Mutants of an antibody Fv against a MerR family transcriptional regulator

The target was a MerR family transcriptional regulator from Mycobacteriaceae, possibly a single domain of it.

Target sequence: MPADHPSRSLGVYGISVAAELSGTAADSLRLWERHGLLVPARTNGGTRRYSSDDLTRIRRITTLVAAGVNIAGIARILDLEDDNTALRATINQSSE

Starting antibody Fv, heavy (H:) and light (L:) variable domains, each numbered sequentially: VH: QVQLVESGGGLVKPGGSLRLSCVSSGFTSDYAWMSWVRQAPGGGLEWVANIRLANNEIYYVDSVKGRFTSSRDNTKNSLFLQLNSLRAEDTGIYYCTRDYLNRHNWGQGTLVTVSS VL: DVVLTQSPLSLPVILGQPASISCRSSQSLDDEYGITDLNWFQQRPGQSPRRLIYKVSNRASGVPERFSGSGSGTDFTLEISRVEAEDVGIYYCMQTQTEPYTFGQGTKVEIK

All structures and binding outcomes described here were computed by structure prediction; none was measured.

The first mutant carried H:Y31V, in CDR-H1. In the starting design, which served as the first template, H:Tyr31 packed against Leu38, Val39 and Arg57 of the target and hydrogen-bonded to the backbone of Val39 and to Asp54. Variant H:Y31V was annotated as strongly affinity-lowering by the prediction, and the template was kept. No reliable placement was obtained for the valine, so its contacts could not be read. Valine has neither an aromatic ring nor a hydroxyl, which probably cost both the packing and the hydrogen bonds.

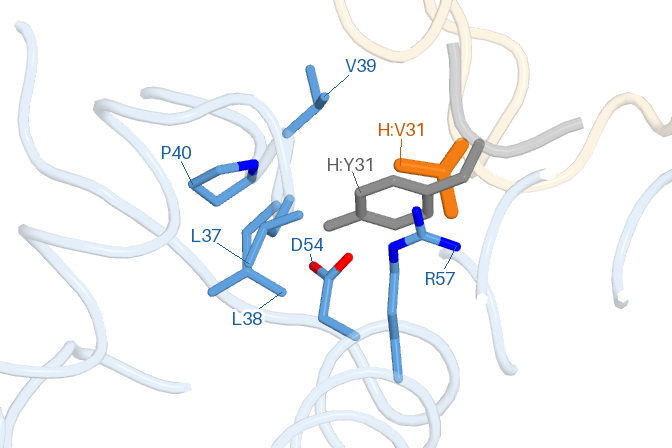
The close-up shows H:Y31V with the old side chain in gray, the new one in orange and target residues, including Leu38, Val39, Asp54 and Arg57, in blue. These views use one predicted model apiece and draw its polar contacts as dashes; some don't hold up in repeat predictions, and the text doesn't count them.

The second mutant combined H:Y31I with L:E99Y, in CDR-L3. H:Tyr31 had the contacts just described, whereas L:Glu99 made only marginal contact with target Asn44. Variant H:Y31I, L:E99Y was predicted to behave as a severely compromised binder, and the template was unchanged. H:Ile31 kept only its packing on Arg57, and L:Tyr99 did no more at Asn44 than the glutamate had. The modelled pose also shifted, and H:Thr28 and H:Ser29 lost their contacts with Asp83, Ala86 and Asp82. Isoleucine, like valine, cannot replace the polar contacts of tyrosine, a likely part of the loss, although the two edits were not separated.

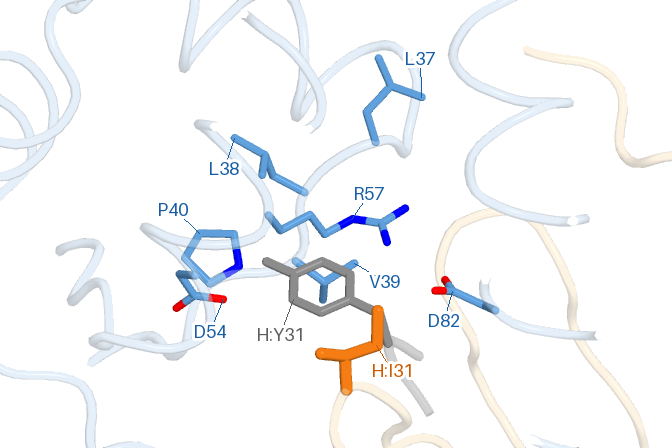
The close-up shows H:Y31I with target residues including Leu38, Val39, Asp54, Arg57 and Asp82.

The third mutant paired H:R52Q, in CDR-H2, with L:D31G, in CDR-L1. In the template, H:Arg52 formed a salt bridge with Asp54 and a hydrogen bond to the backbone of Val39, while L:Asp31 formed a salt bridge with Arg48. The H:R52Q, L:D31G variant showed strongly reduced predicted binding to the target, and the template was retained. Neither new residue was placed with confidence. Both edits removed a charge that had faced an opposite charge on the target, which plausibly weakened the interface on two sides; their separate shares cannot be told.

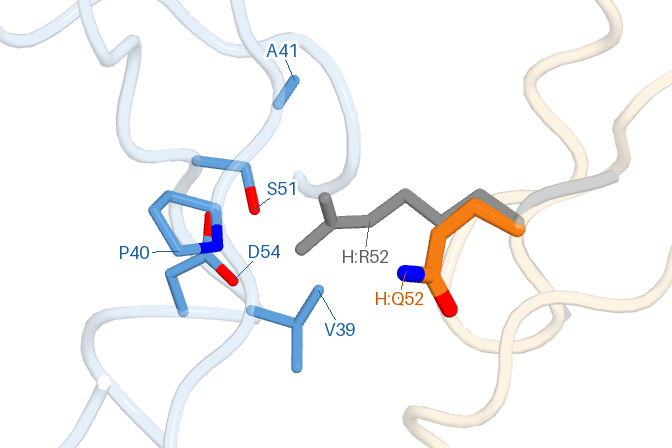
The close-up shows H:R52Q laid onto the pose of the earlier design, with target residues including Val39, Ser51 and Asp54.

The next mutant carried L:D31E alone. The aspartate it replaced was the partner of Arg48. After L:D31E, the binder likely binds more loosely, a plain predicted loss, and the template was not replaced. L:Glu31 formed its salt bridge with Arg34 instead. Elsewhere, H:Asn102 lost its hydrogen bond to the backbone of Arg34, and L:Tyr33 lost its packing on Ile15 and Arg48; a new packing contact from H:Arg52 to Ala41 and a hydrogen bond from H:Tyr100 to Asp82 did not compensate. Because the negative charge was conserved, the longer side chain is the likelier source of the change.

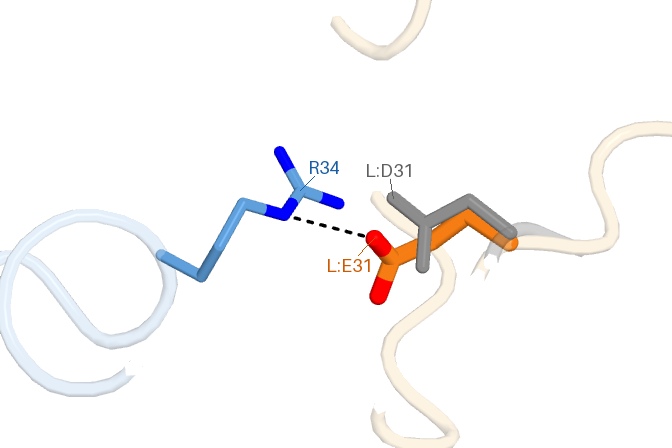
The close-up shows L:D31E near target Arg34, with the old binder laid onto the new pose.

The following mutant joined H:R52N to H:L101T, in CDR-H3. H:Arg52 held Asp54 and the backbone of Val39, and H:Leu101 packed on Leu37 and Ala75, a nonpolar patch of the target. Variant H:R52N, H:L101T was annotated as strongly affinity-lowering by the prediction, leaving the template in place. Neither asparagine nor threonine was confidently positioned. Asparagine lacks the positive charge needed to pair with Asp54, and threonine is smaller and more polar than leucine; either change may have contributed.

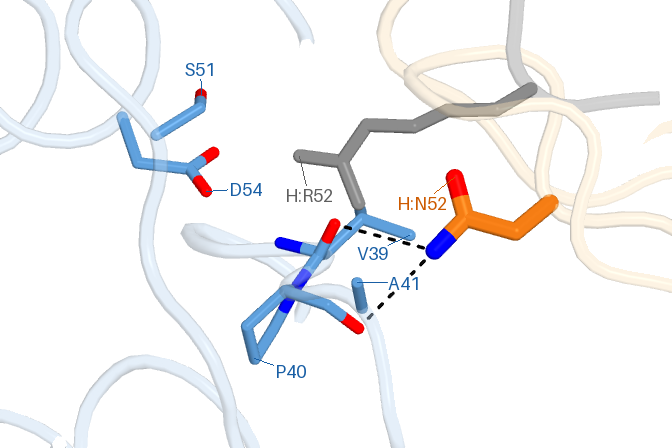
The close-up shows H:R52N with target residues including Val39, Ser51 and Asp54.

H:Y31L was next tested together with L:I35H, in CDR-L1. H:Tyr31 still bridged Leu38, Val39, Asp54 and Arg57, and L:Ile35 packed on Glu33. Variant H:Y31L, L:I35H was predicted to behave as a severely compromised binder, and the template stood. The model gave no dependable position for either new side chain. Leucine is a large nonpolar residue, so bulk without a hydroxyl or ring was presumably insufficient at H:31, but the effect of L:I35H remains unknown.

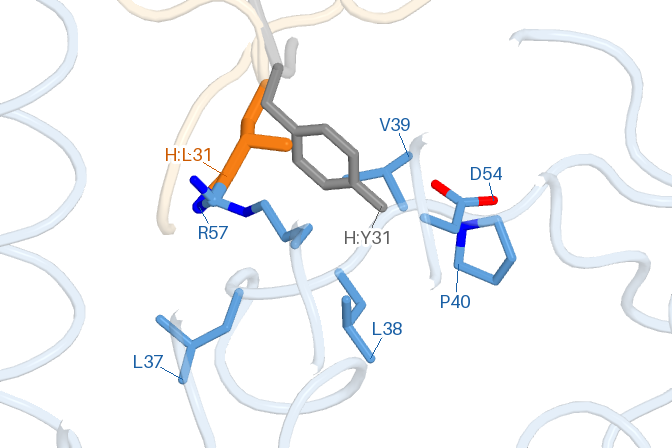
The close-up shows H:Y31L with target residues including Leu37, Leu38, Val39, Asp54 and Arg57.

The next mutant carried L:Y33L, in CDR-L1. L:Tyr33 packed on Ile15, Arg30 and Arg48 and hydrogen-bonded to the backbone of Arg48. The L:Y33L variant showed improved predicted binding to the target, a plain gain, and became the new template. L:Leu33 retained all three packing contacts but not the hydrogen bond. L:Asp31 gained a salt bridge with Arg42 and L:Ile35 packed on Arg30, while L:Thr96 lost its backbone hydrogen bond to Arg42. Leucine is nonpolar and has no hydroxyl to satisfy, which may suit this site better.

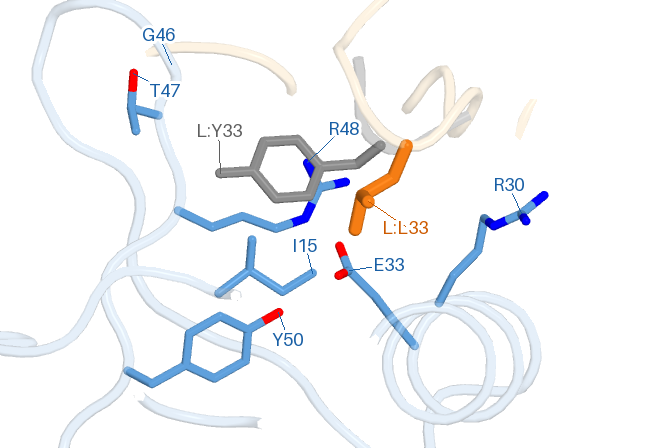
The close-up shows L:Y33L with target residues including Ile15, Arg30, Glu33 and Arg48.

The same position was then changed by L:L33Q, replacing the leucine that packed on Ile15, Arg30 and Arg48. After L:L33Q, the binder likely binds much more loosely, and the leucine was kept. The modelled glutamine preserved the packing and even added a hydrogen bond to Arg30, so the listed contacts do not explain the loss. One possible reason is the cost of burying a polar amide where leucine had been nonpolar.

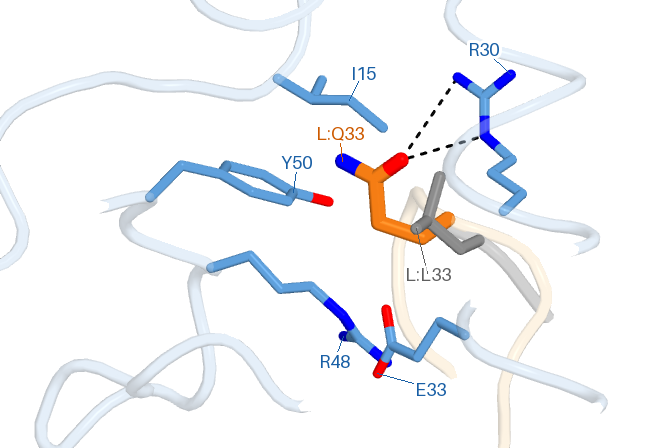
The close-up shows L:L33Q with target residues including Ile15, Arg30, Glu33 and Arg48.

Another mutant carried L:D31Y. In the current template, L:Asp31 formed salt bridges with both Arg42 and Arg48. Variant L:D31Y was annotated as strongly affinity-lowering by the prediction, and the template was preserved. The tyrosine had no trustworthy placement. It carries no negative charge to offset the two arginines, which is the simplest likely reason for the loss.

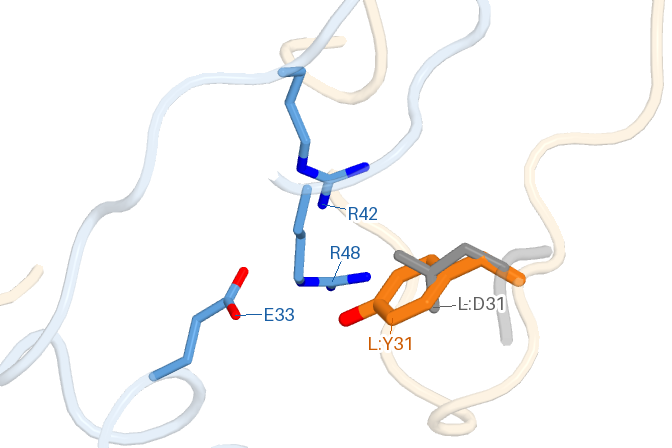
The close-up shows L:D31Y laid onto the pose of the earlier design, with target residues Glu33, Arg42 and Arg48.

L:E99N was then tested alone in CDR-L3, where L:Glu99 made only slight contact with Asn44. Variant L:E99N was predicted to behave as a binder equivalent to the running best, so the template kept its glutamate. L:Asn99 made a hydrogen bond to the backbone of Arg42. This added contact brought no predicted advantage, and the contacts do not show why.

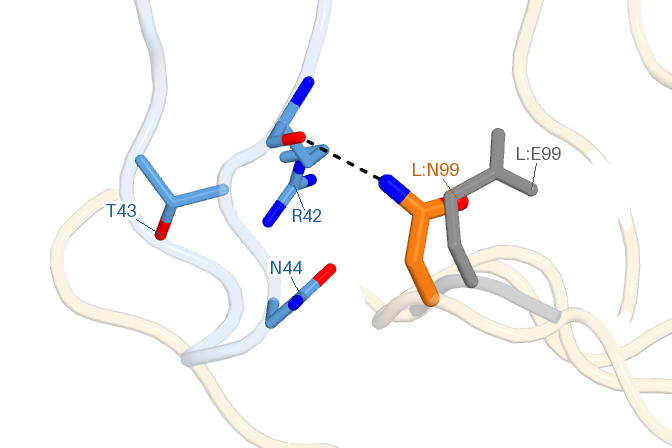
The close-up shows L:E99N with target residues Arg42, Thr43 and Asn44.

The next mutant carried H:Y31K alone. In this template, H:Tyr31 packed on Leu38, Val39, Asp54 and Arg57 and hydrogen-bonded to Asp54 and the backbone of Val39. The H:Y31K variant showed strongly reduced predicted binding to the target, and the tyrosine was retained. The lysine could not be placed reliably. Lysine might have been expected to pair with Asp54, but it has no aromatic ring, and its positive charge would lie near Arg57 as well; this probably outweighed any benefit.

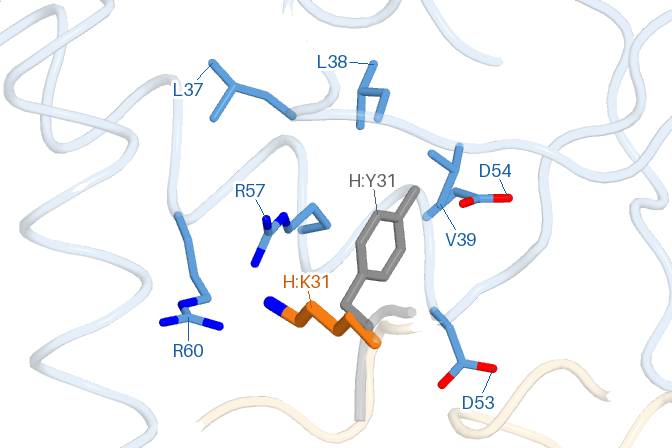
The close-up shows H:Y31K laid onto the pose of the earlier design, with target residues including Val39, Asp53, Asp54 and Arg57.

H:W33E changed another CDR-H1 residue. H:Trp33 packed on Val39 and Ala41 and hydrogen-bonded to the backbone of Val39. After H:W33E, the binder likely binds much more loosely, and the tryptophan stayed in the template. The glutamate had no lasting contact with the target, and the pose shifted. H:Tyr31 and H:Arg52 each lost a hydrogen bond to the backbone of Val39, although H:Asn55 gained contacts with Pro40 and Ala41. A charged side chain is a poor substitute for a large aromatic one beside valine and alanine, which likely accounts for much of the effect.

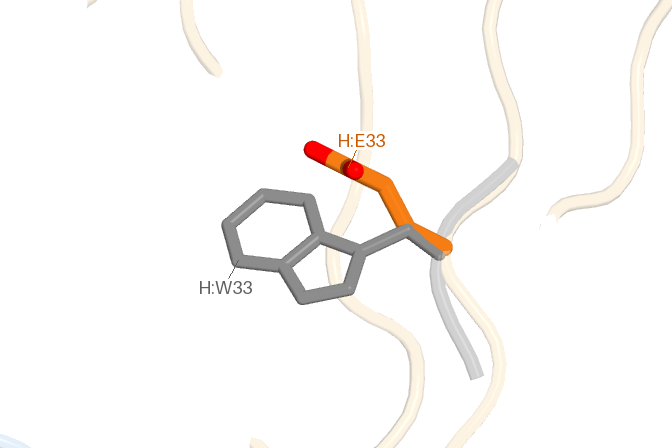
The close-up shows H:W33E with the old binder laid onto the new pose, where no target residue is close enough to be drawn.

H:Y31K was also combined with H:Y100S, in CDR-H3. H:Tyr31 had the contacts given above, and H:Tyr100 hydrogen-bonded to and packed on Asp79. Variant H:Y31K, H:Y100S was annotated as strongly affinity-lowering by the prediction, and neither edit entered the template. Neither side chain was resolved with confidence. H:Y31K alone had already given a large predicted loss, so this result says little about H:Y100S; serine is, however, much smaller than tyrosine and may reach Asp79 less well.

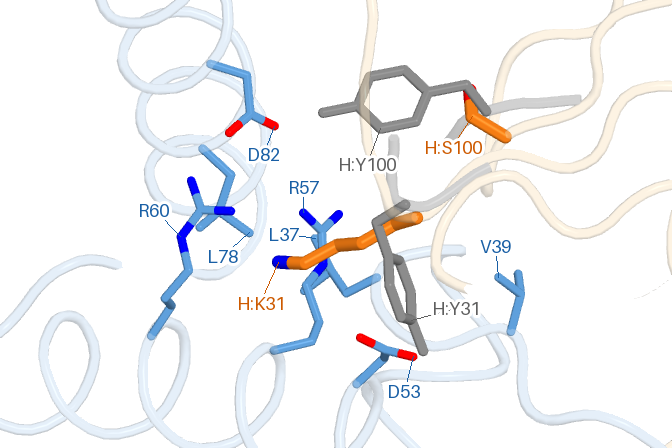
The close-up shows H:Y31K and H:Y100S laid onto the pose of the earlier design, with target residues including Val39, Asp53, Arg57 and Asp82.

The next mutant carried two neighbouring CDR-L3 edits, L:E99S and L:P100R. L:Glu99 made only marginal contact with Asn44, and L:Pro100 had no stable contact. Variant L:E99S, L:P100R was predicted to behave as an improved binder, a plain gain, and both edits were carried into the new template. L:Ser99 paired backbone to backbone with Thr43, packed on it, and made a side-chain hydrogen bond to the backbone of Asn44; L:Arg100 only grazed Asn44. The small, polar serine probably fits well beside these residues, but without single edits the gain cannot be assigned to it.

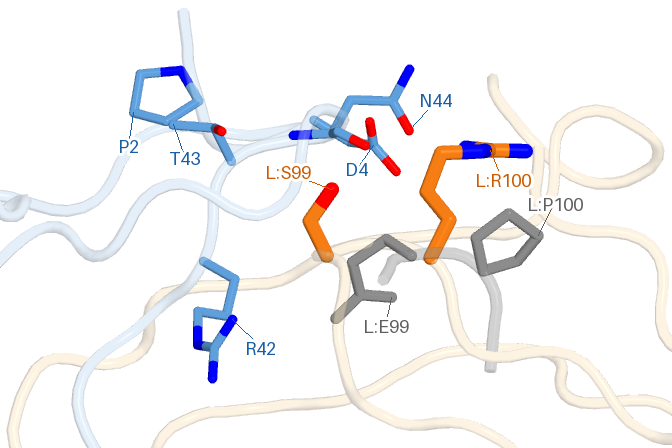
The close-up shows L:E99S and L:P100R with target residues including Arg42, Thr43 and Asn44.

H:Y31W was then combined with L:S99T. H:Tyr31 retained its packing and its two hydrogen bonds, and L:Ser99 had the contacts with Thr43 and Asn44 just described. The H:Y31W, L:S99T variant showed reduced predicted binding to the target, a plain loss, and the template was maintained. H:Trp31 packed on Asp53, Asp54 and Arg57 but lost contact with Leu38 and Val39, and made no hydrogen bond. L:Thr99 hydrogen-bonded to the backbones of Arg42, Thr43 and Asn44, while H:Thr28 lost contacts with Asp83 and Ala86. Tryptophan is aromatic but lacks the tyrosine hydroxyl, a probable contributor, though L:S99T may also have mattered.

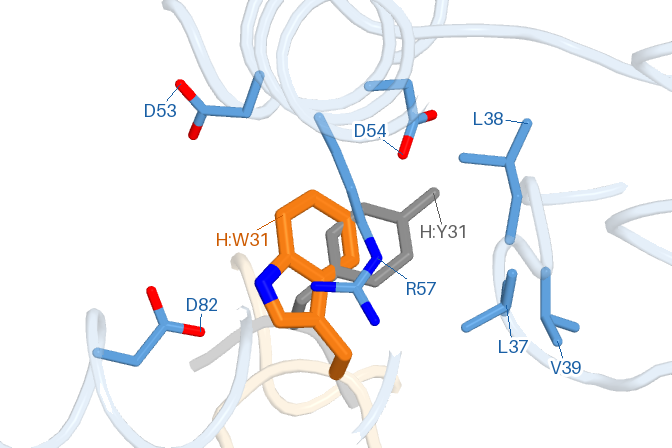
The close-up shows H:Y31W with target residues including Val39, Asp53, Asp54 and Arg57.

H:Y31S was tested alone, replacing the same tyrosine and its contacts with Leu38, Val39, Asp54 and Arg57. After H:Y31S, the binder likely binds more loosely, a plain predicted loss, and the tyrosine remained in the template. H:Ser31 made one hydrogen bond to Arg57, and H:Thr28 lost contacts with Asp83. Serine has a hydroxyl but no ring, so it was probably too small to replace the tyrosine packing.

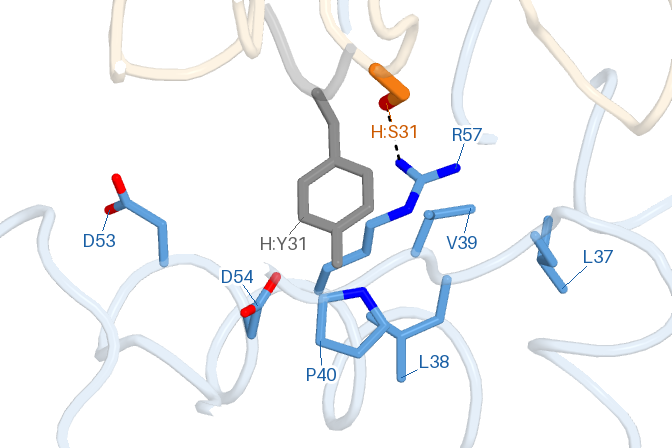
The close-up shows H:Y31S with target residues including Leu38, Val39, Asp54 and Arg57.

The next mutant joined H:W33D to H:R52L. H:Trp33 packed on Val39 and Ala41 and hydrogen-bonded to the backbone of Val39. H:Arg52 held Asp54 by a salt bridge, hydrogen-bonded to Ser51 and the backbone of Val39, and packed on Pro40. Variant H:W33D, H:R52L was annotated as strongly affinity-lowering by the prediction, and the template was not changed. No confident position was found for either new residue. The edits removed a large aromatic side chain and a positive charge opposite Asp54, both plausible causes that this mutant cannot separate.

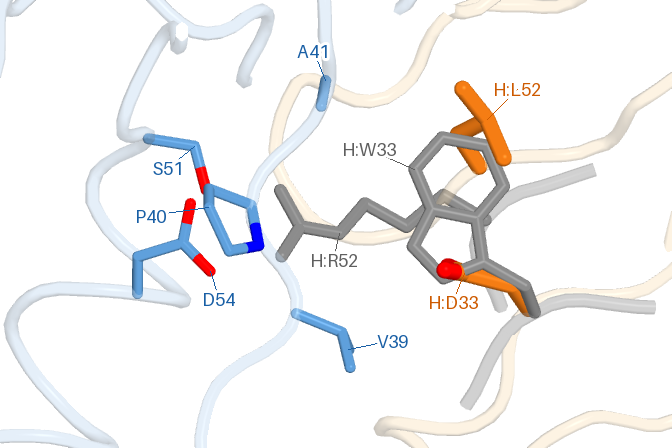
The close-up shows H:W33D and H:R52L laid onto the pose of the earlier design, with target residues including Val39, Pro40, Ser51 and Asp54.

The best design overall was therefore the template carrying L:Y33L, L:E99S and L:P100R, with the heavy chain unchanged. Its predicted binding was far better than that of the starting design.

Final design: VH: QVQLVESGGGLVKPGGSLRLSCVSSGFTSDYAWMSWVRQAPGGGLEWVANIRLANNEIYYVDSVKGRFTSSRDNTKNSLFLQLNSLRAEDTGIYYCTRDYLNRHNWGQGTLVTVSS VL: DVVLTQSPLSLPVILGQPASISCRSSQSLDDELGITDLNWFQQRPGQSPRRLIYKVSNRASGVPERFSGSGSGTDFTLEISRVEAEDVGIYYCMQTQTSRYTFGQGTKVEIK

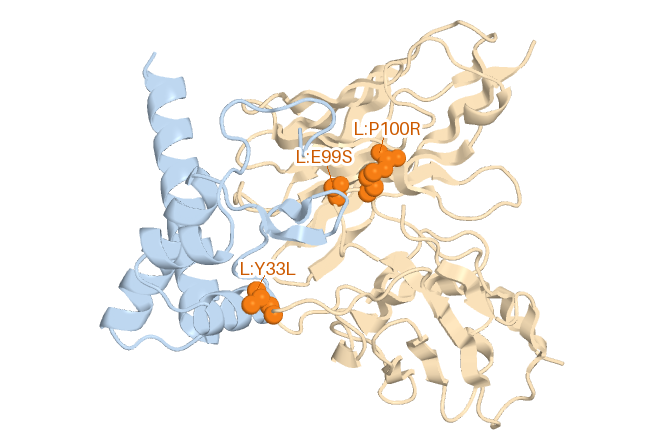
The whole final complex is shown with the target in pale blue, the binder in pale orange and the side chains that differ from the start as orange spheres.

Taken together, the predictions favor a binder that meets the Leu38, Val39, Asp54 and Arg57 region with tyrosine at H:31. Valine, lysine and serine each lowered predicted binding alone, and isoleucine, leucine and tryptophan did so alongside other edits; a ring and a hydroxyl together appear to be needed. At H:33, a large aromatic residue is favored beside Val39 and Ala41, and acidic residues are best avoided. Arginine is favored at H:52, opposite Asp54, but this is less certain because every replacement there came with a second edit.

On the light chain, the arginines of the target favor a negative charge at L:31, and aspartate was preferred to the longer glutamate. L:33 favors nonpolar leucine over tyrosine and, more strongly, over glutamine, even though the glutamine contacts looked adequate. At L:99, serine is favored beside Thr43 and Asn44, but only in combination with L:P100R; asparagine alone gave no gain over glutamate, and tyrosine and threonine were tried only with edits at H:31. H:Leu101 against Leu37 and Ala75, and H:Tyr100 against Asp79, are sensible to keep, although neither was tested alone. More generally, an added hydrogen bond in a model should not be taken as proof of a better binder: L:E99N gained one without predicted benefit, and L:L33Q gained one despite a large predicted loss.